Fitting a nanobody to a Mov34/MPN/PAD-1 family protein

A tryptophan on a strand of the target marks this binding site, with a helix bearing a proline and two isoleucines to one side and a glutamate-containing loop to the other. The target is a Mov34/MPN/PAD-1 family protein from Kordiimonas, possibly a single domain of it, and the binder is a 113-residue nanobody. All structures here are computed, and each mutation's effect is inferred from how a structure prediction model scores the interface, with nothing measured.

Target sequence: MARVTIASGLIERLEEHARLWLPKEGCGLLLGNLRGPVTEVVDIAFSGNVTAQDPRKTFEIDPSLIIRLQKEARAGGLQIVGVWHSHPSGVAEPSETDKARSEVAGWVWIITGIQADICTTNAFLVSENDPHSFLPLSDI

Starting nanobody: QVQLQESGGGLVQAGGSLRLSCAASGNISIRNLMGWYRQAPGKEREFVAAIFSNGGTKYADSVKGRFTISRDNAKNTVYLQMNSLKPEDTAVYYCASGLFQYWGQGTQVTVSS

The predicted pose of the binder on its target:
Amino acid sequence: MARVTIASGLIERLEEHARLWLPKEGCGLLLGNLRGPVTEVVDIAFSGNVTAQDPRKTFEIDPSLIIRLQKEARAGGLQIVGVWHSHPSGVAEPSETDKARSEVAGWVWIITGIQADICTTNAFLVSENDPHSFLPLSDI
Amino acid sequence: QVQLQESGGGLVQAGGSLRLSCAASGNISIRNLMGWYRQAPGKEREFVAAIFSNGGTKYADSVKGRFTISRDNAKNTVYLQMNSLKPEDTAVYYCASGLFQYWGQGTQVTVSS
Repeated sequence: MARVTIASGLIERLEEHARLWLPKEGCGLLLGNLRGPVTEVVDIAFSGNVTAQDPRKTFEIDPSLIIRLQKEARAGGLQIVGVWHSHPSGVAEPSETDKARSEVAGWVWIITGIQADICTTNAFLVSENDPHSFLPLSDI
Repeated sequence: QVQLQESGGGLVQAGGSLRLSCAASGNISIRNLMGWYRQAPGKEREFVAAIFSNGGTKYADSVKGRFTISRDNAKNTVYLQMNSLKPEDTAVYYCASGLFQYWGQGTQVTVSS
């Protein structure tokens, strides 16, 4: 059974960043290690939300960040293991757009719903068999 | 598995031009972030060009002004127009999708002096 671990303090950092971006979606790339069936989520690299769409409802990662992180990973740094973003609607679940845009099997998605100063953060594992299928960590 | 197929590589003299194509198949959408990377013998793989979902583009300094990335959504294809080619552009060129996590098999470009 696949397992995901999340570093202490990371959720608090994500929720704080989500607040800073309101009323827009915050986003970033999750960094960590792959150890056999286990994904270790160790850190976050926050991205500007460069979407051309309504940023209150969608996000897009800055490609410059991806390029830099891939170079760092090749030089022995942490790997990109997933995506984080926030939902100002308060709903900490992948939207239909999130599901349709997910292309990397086995990645971790962490989603922070934030509304009226209340944050809810959930994590999901993207299925190895269907990159549009999200498995809640509690079901893993 | 992502299915990206690069084509259009070949042998060309310095100063010449080539146009690379990256055809995406299956359920792959090229409307998301797409890019081109290259790798020369004995060197690490390097970024060449990206096209964002909003149509914006980014280029490596070594190719800016000479290379142009574009896409044709109707054909589900991304292009790299390479002009004023130099011997140092010799490399295998790879198309990338999935926030640059998935790569095609590559197409060889060789620029002779």

Numbering runs sequentially along each chain, without an antibody scheme. The tryptophan is the target's W107, and at the outset the nanobody's CDR3 lies across it and the helix residues I66 and I67. CDR1 and CDR2 meet the target's P63, while framework residues touch I67, Q70 and R74. Each candidate is built on the current lead, initially the starting nanobody, and compared with it.

Y102W, in CDR3, is expected to reduce affinity sharply. The tyrosine rests against the target's E103 and V104 and hydrogen bonds to the backbone of E103 and A105. With tryptophan, the model finds no convincing way to dock the nanobody. The larger ring lacks a hydroxyl and may be unable to meet that backbone in the same way.

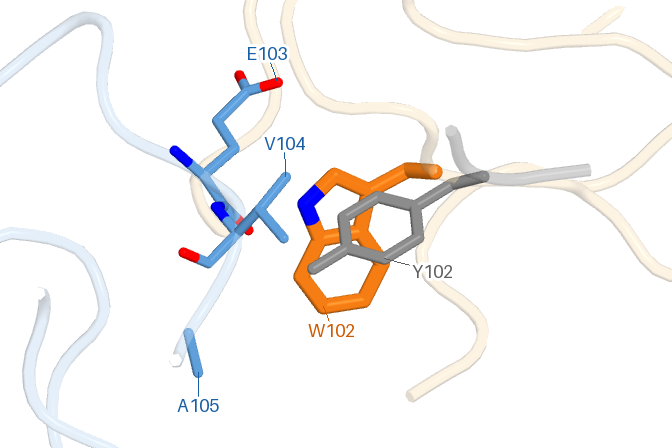
Y102W beside the target's E103, V104 and A105, with the old side chain in gray, the new one in orange and target residues in blue. Here and below, any dashes link polar atoms that lie close in one sampled model; the description keeps to bonds found in a majority of the models.

L99P, also in CDR3, is far inferior by the score. The leucine sits against the target's I66 and W107, and the proline variant has no reliable pose. Proline shortens the side chain, removes a backbone NH and restricts the loop's shape, any of which could keep CDR3 from settling on this hydrophobic patch.

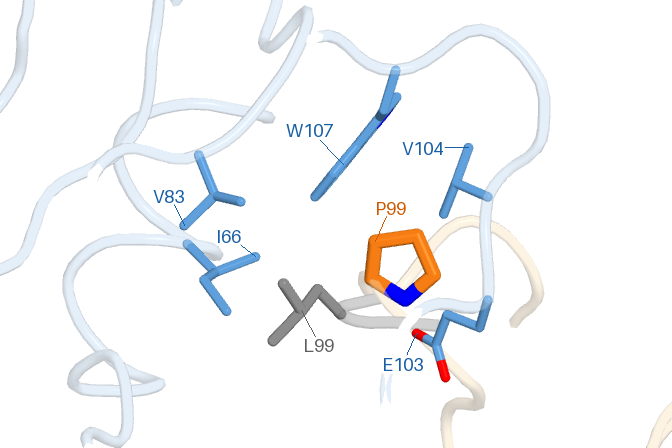
L99P near the target's I66, V83, E103, V104 and W107.

F52L+L99F is expected to enhance affinity, and it becomes the current lead. In CDR2, L52 keeps the phenylalanine's contact with the target's P63 and adds E60. In CDR3, F99 retains I66 and W107 and also reaches V83, suggesting that the ring fills the patch more fully. The nanobody's N32 gains contact with the target's R101, as does its F100 with P63. Because the mutations arrive together, neither can take the credit alone.

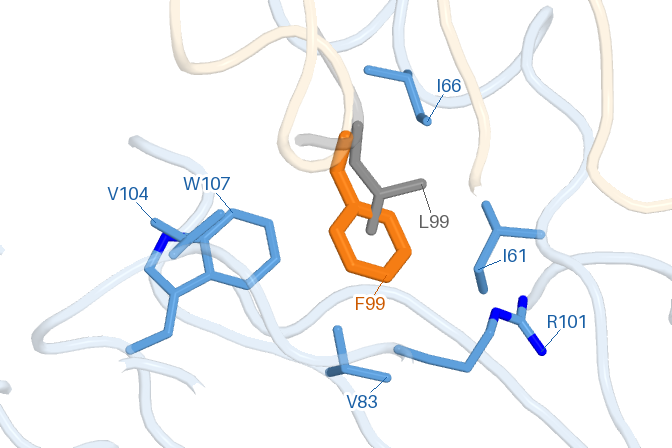
L99F among the target's I61, I66, V83, R101, V104 and W107.

L33R, in CDR1, is predicted to bring a large drop in affinity. The leucine only grazes the target's E60, P63 and I66, yet arginine leaves the complex without a trustworthy pose. A nearby glutamate might seem to invite a positive charge, but the space is probably too tight for so long a side chain.

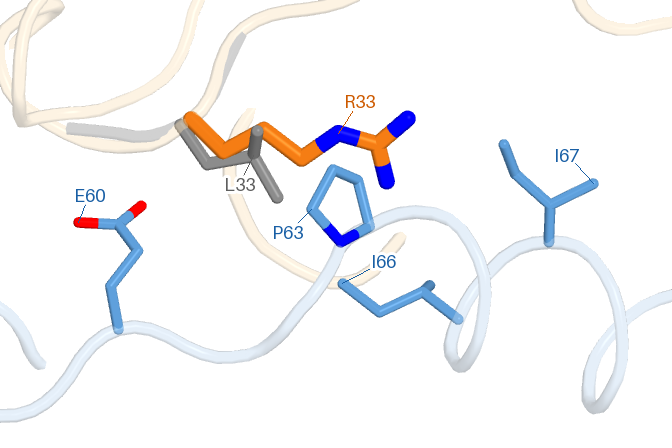
L33R, laid onto the earlier design's pose, near the target's E60, P63, I66 and I67.

F99K comes out about level by the score, so phenylalanine stays. Lysine keeps the target's I66 and W107 and trades V83 for I61, while the nanobody's N32 and F100 lose their respective contacts with R101 and P63. Its long carbon chain can plausibly stand in for a hydrophobic residue, so this position does not appear to require a ring.

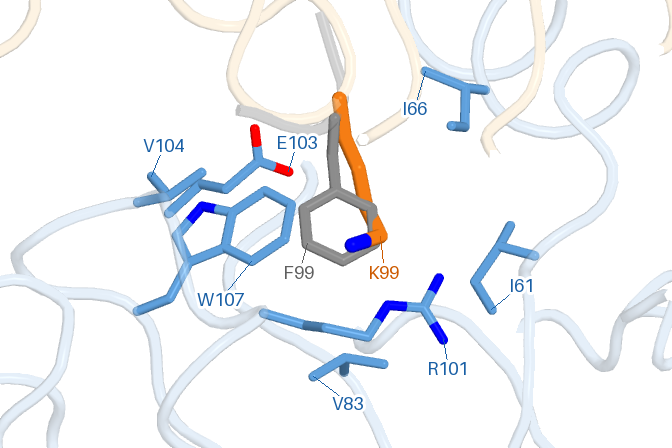
F99K among the target's I61, I66, V83, R101, E103, V104 and W107.

K58R, in CDR2, is superior by the score and is carried forward. In the current lead, the lysine forms a salt bridge with the target's D62, lies against P63 and hydrogen bonds to S64. Arginine keeps the positive charge but only brushes V50, D62 and P63. The modelled contacts become weaker, so they do not explain the gain.

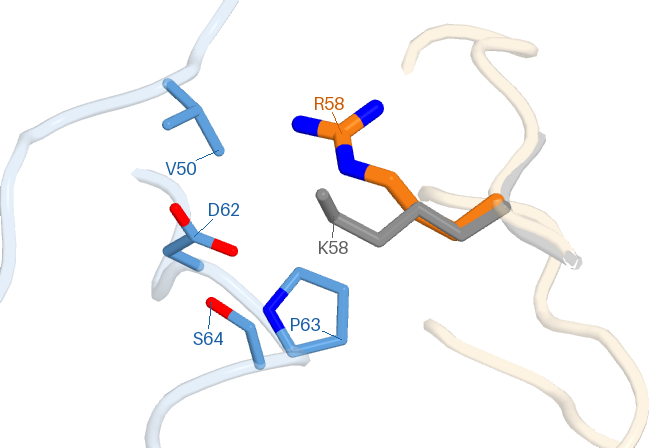
K58R beside the target's V50, D62, P63 and S64.

Y102W, now made on this newer lead, is expected to reduce affinity, though less severely than before. Tyrosine touches the target's V104 and hydrogen bonds to the backbone of A105, whereas tryptophan gives up both and bonds to the backbone of E103. The nanobody's G98 gains a backbone hydrogen bond to E103, but its N27 loses contact with P131. In both backgrounds, tyrosine seems the better match for this loop.

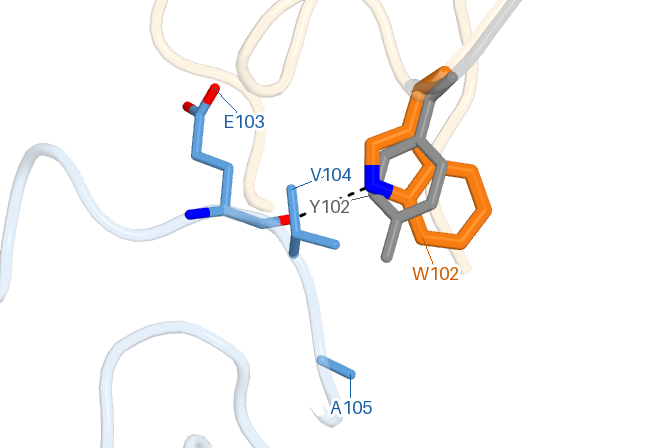
Y102W in the newer lead, beside the target's E103, V104 and A105.

R58N is inferior by the score, and arginine is retained. Asparagine still skims the target's D62 and P63 but no longer reaches V50, and the nanobody's L33 loses its packing against P63. A long, positive side chain may suit the neighborhood of the acidic D62, although such light contacts make that a tentative reading.

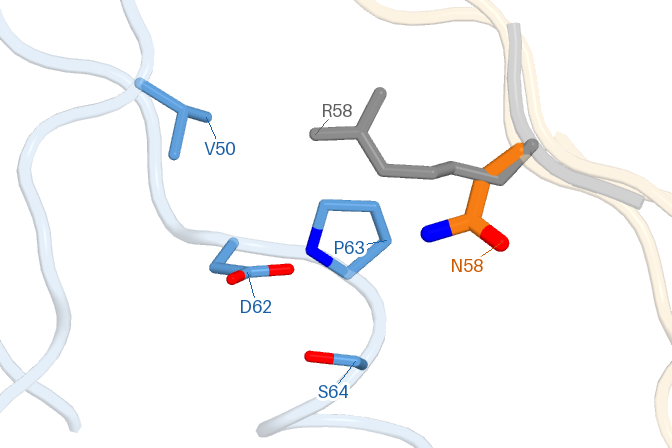
R58N beside the target's V50, D62, P63 and S64.

N54V+G98P is expected to reduce affinity substantially. In CDR2, valine keeps the asparagine's contact with the target's A52 and adds Q53, but drops a hydrogen bond to the backbone of V50. In CDR3, proline presses on the target's E103 where glycine hardly made contact. CDR1 also loosens: N27 loses its hydrogen bond to the target's H132, and N32 loses its hold on A100 and E103. Both mutations restrict the backbone in ways that could distort a loop, and this candidate cannot separate their effects.

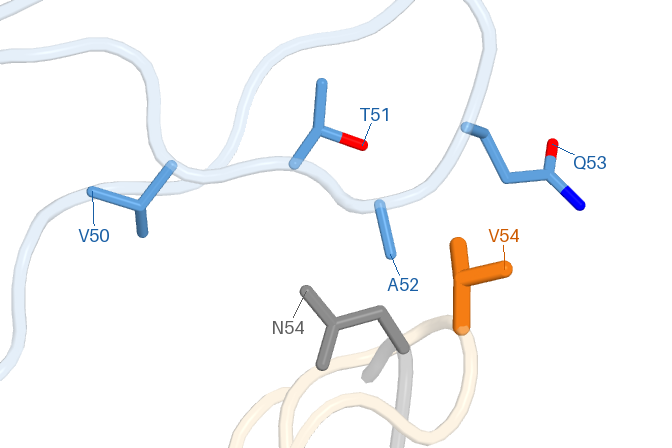
N54V beside the target's V50, T51, A52 and Q53.

By the score, L33W+F99M is far inferior. In the current lead, L33 leans on the target's P63, and F99 nestles among I66, V83, W107 and W109. The double mutant yields no dependable pose. Since position 99 accepts the similarly flexible lysine and position 33 has already rejected arginine, the bulky tryptophan is the likelier cause, though it is not tested alone.

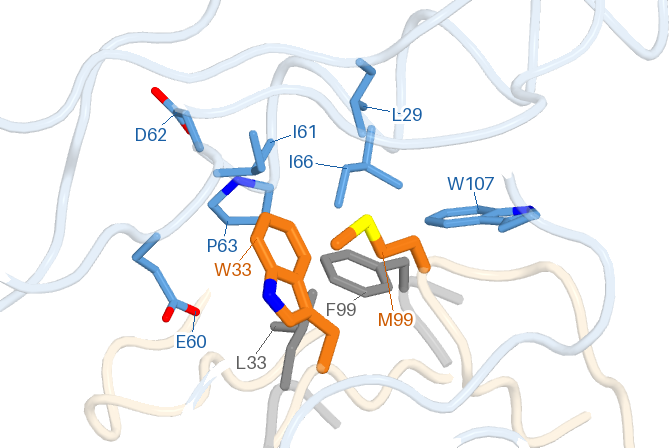
L33W+F99M near the target's L29, E60, I61, D62, P63, I66 and W107.

F100Q, in CDR3, is expected to reduce affinity greatly. The phenylalanine covers the target's P63 and I66 while its backbone hydrogen bonds to Q70. Glutamine could in principle preserve that bond, yet the model cannot place the variant with any certainty. A polar amide is probably a poor cover for this greasy face of the helix.

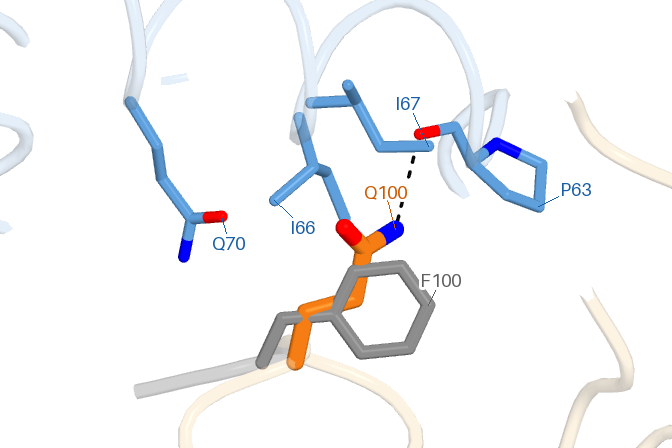
F100Q against the target's P63, I66, I67 and Q70.

F100L+Y102W is inferior by the score. Leucine keeps the contacts with the target's P63, I66 and Q70 and adds I67, while tryptophan again exchanges V104 and A105 for E103. The pose shifts: the nanobody's Y37 moves onto P63 and I67, its L33 slides from P63 to E60, and its N27 and S29 lose backbone hydrogen bonds to H132 and E103. Y102W alone already costs this lead, so the leucine may be tolerated, but its separate effect is unknown.

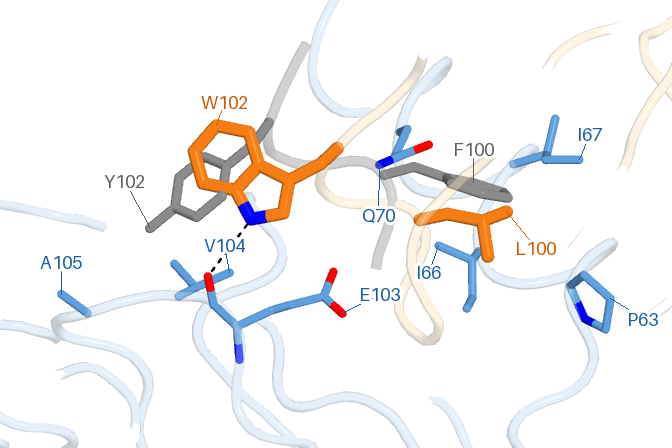
F100L+Y102W with the target's P63, I66, I67, Q70, E103, V104 and A105.

N54G is expected to enhance affinity and becomes the current lead. Asparagine hydrogen bonds to the backbone of the target's V50 and rests on A52, whereas glycine makes only faint contact with A52 and E60. Those losses cannot account for an improvement. Glycine may let the CDR2 turn relax, which would be compatible with the poor showing of the valine-containing pair.

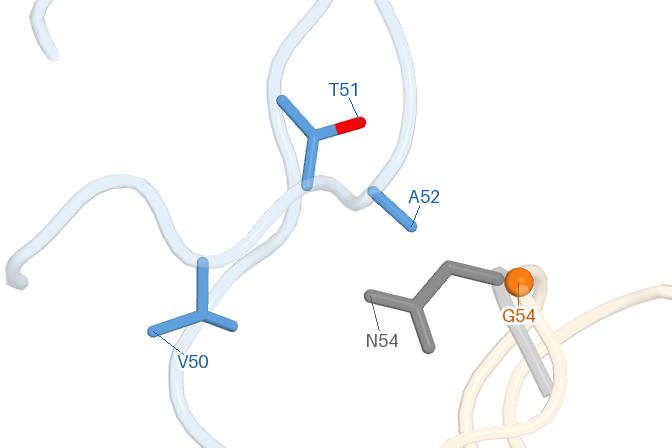
N54G beside the target's V50, T51 and A52.

L33Y is far inferior by the score. Where leucine touches the target's P63, tyrosine reaches E60, I61 and I66 and hydrogen bonds to the backbone of I61. The nanobody's N32, R58 and G98 pick up contacts too, but its N27 lets go of the target's P131 and H132, and its S29 loses a backbone hydrogen bond to E103. The ring seems to fit only by displacing CDR1, consistent with trouble from every larger residue tried here.

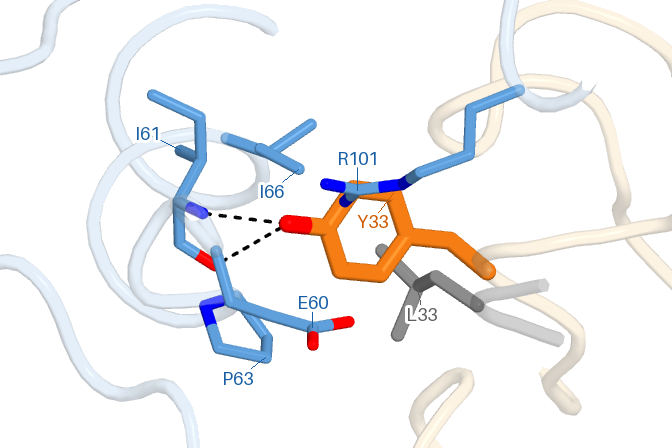
L33Y among the target's E60, I61, P63, I66 and R101.

I28Y, in CDR1, leaves predicted affinity essentially unchanged and is not kept. Tyrosine preserves the isoleucine's packing on the target's E103 and adds a hydrogen bond to it, as does the backbone of the nanobody's G98. Meanwhile, N27 and S29 lose the same contacts as with L33Y, so gains and losses may cancel. This also suggests that those CDR1 losses alone do not explain the L33Y result.

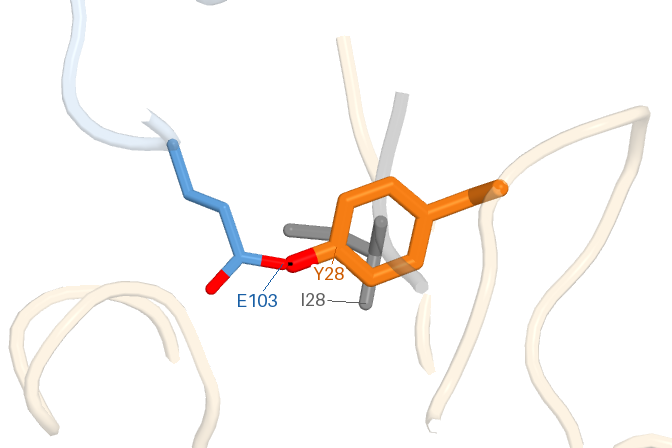
I28Y beside the target's E103.

G98A is about even by the score, so glycine remains. Glycine scarcely reaches the target's E103 and V104, while alanine's methyl group settles against E103. There appears to be room for a small side chain, with no evident benefit from adding one.

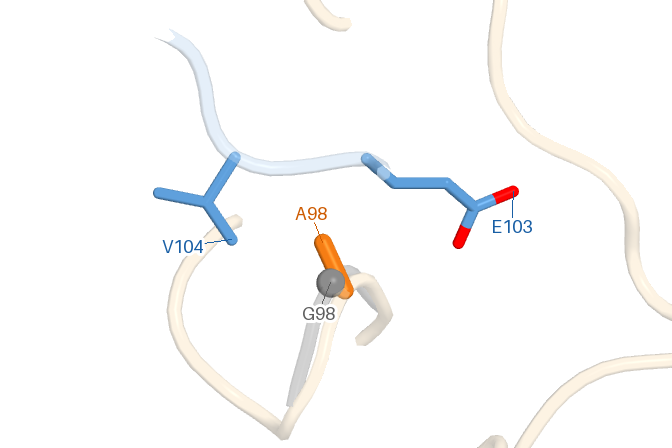
G98A beside the target's E103 and V104.

The best design overall carries F52L+N54G+K58R+L99F. It is far superior to the starting nanobody by the score, and its interface is predicted with confidence.

Final nanobody: QVQLQESGGGLVQAGGSLRLSCAASGNISIRNLMGWYRQAPGKEREFVAAILSGGGTRYADSVKGRFTISRDNAKNTVYLQMNSLKPEDTAVYYCASGFFQYWGQGTQVTVSS

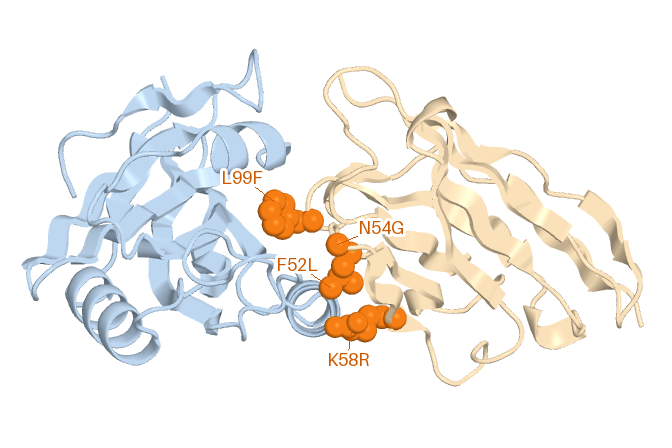
The whole final complex, with the target in pale blue, the nanobody in pale orange and the side chains that differ from the start as orange spheres.

For this target, the predictions favor a hydrophobic CDR3 core. The nanobody's position 99 suits a side chain with substantial nonpolar length, with phenylalanine reaching the target's I66, V83, W107 and W109. Position 100 favors a hydrophobic cover for the target's P63, I66 and I67. Beside them, Q101 lies on the target's V104 and W107, and tyrosine is preferred at 102, where it bonds to the backbone of A105.

Around that core, the predictions favor a modest leucine at 33 against the target's P63, glycine at 54 and arginine at 58, with leucine at 52 supported only alongside F99. The nanobody's N27, S29 and N32 hold the target's H132, E103 and A100, and its S53 bonds to E60. Its framework residues Y37, E44 and F47 meet Q70, R74 and I67, although none of these supporting residues is varied. The changes to avoid are larger residues at 33, proline at 99, glutamine at 100, tryptophan at 102, asparagine at 58, and valine at 54 paired with proline at 98.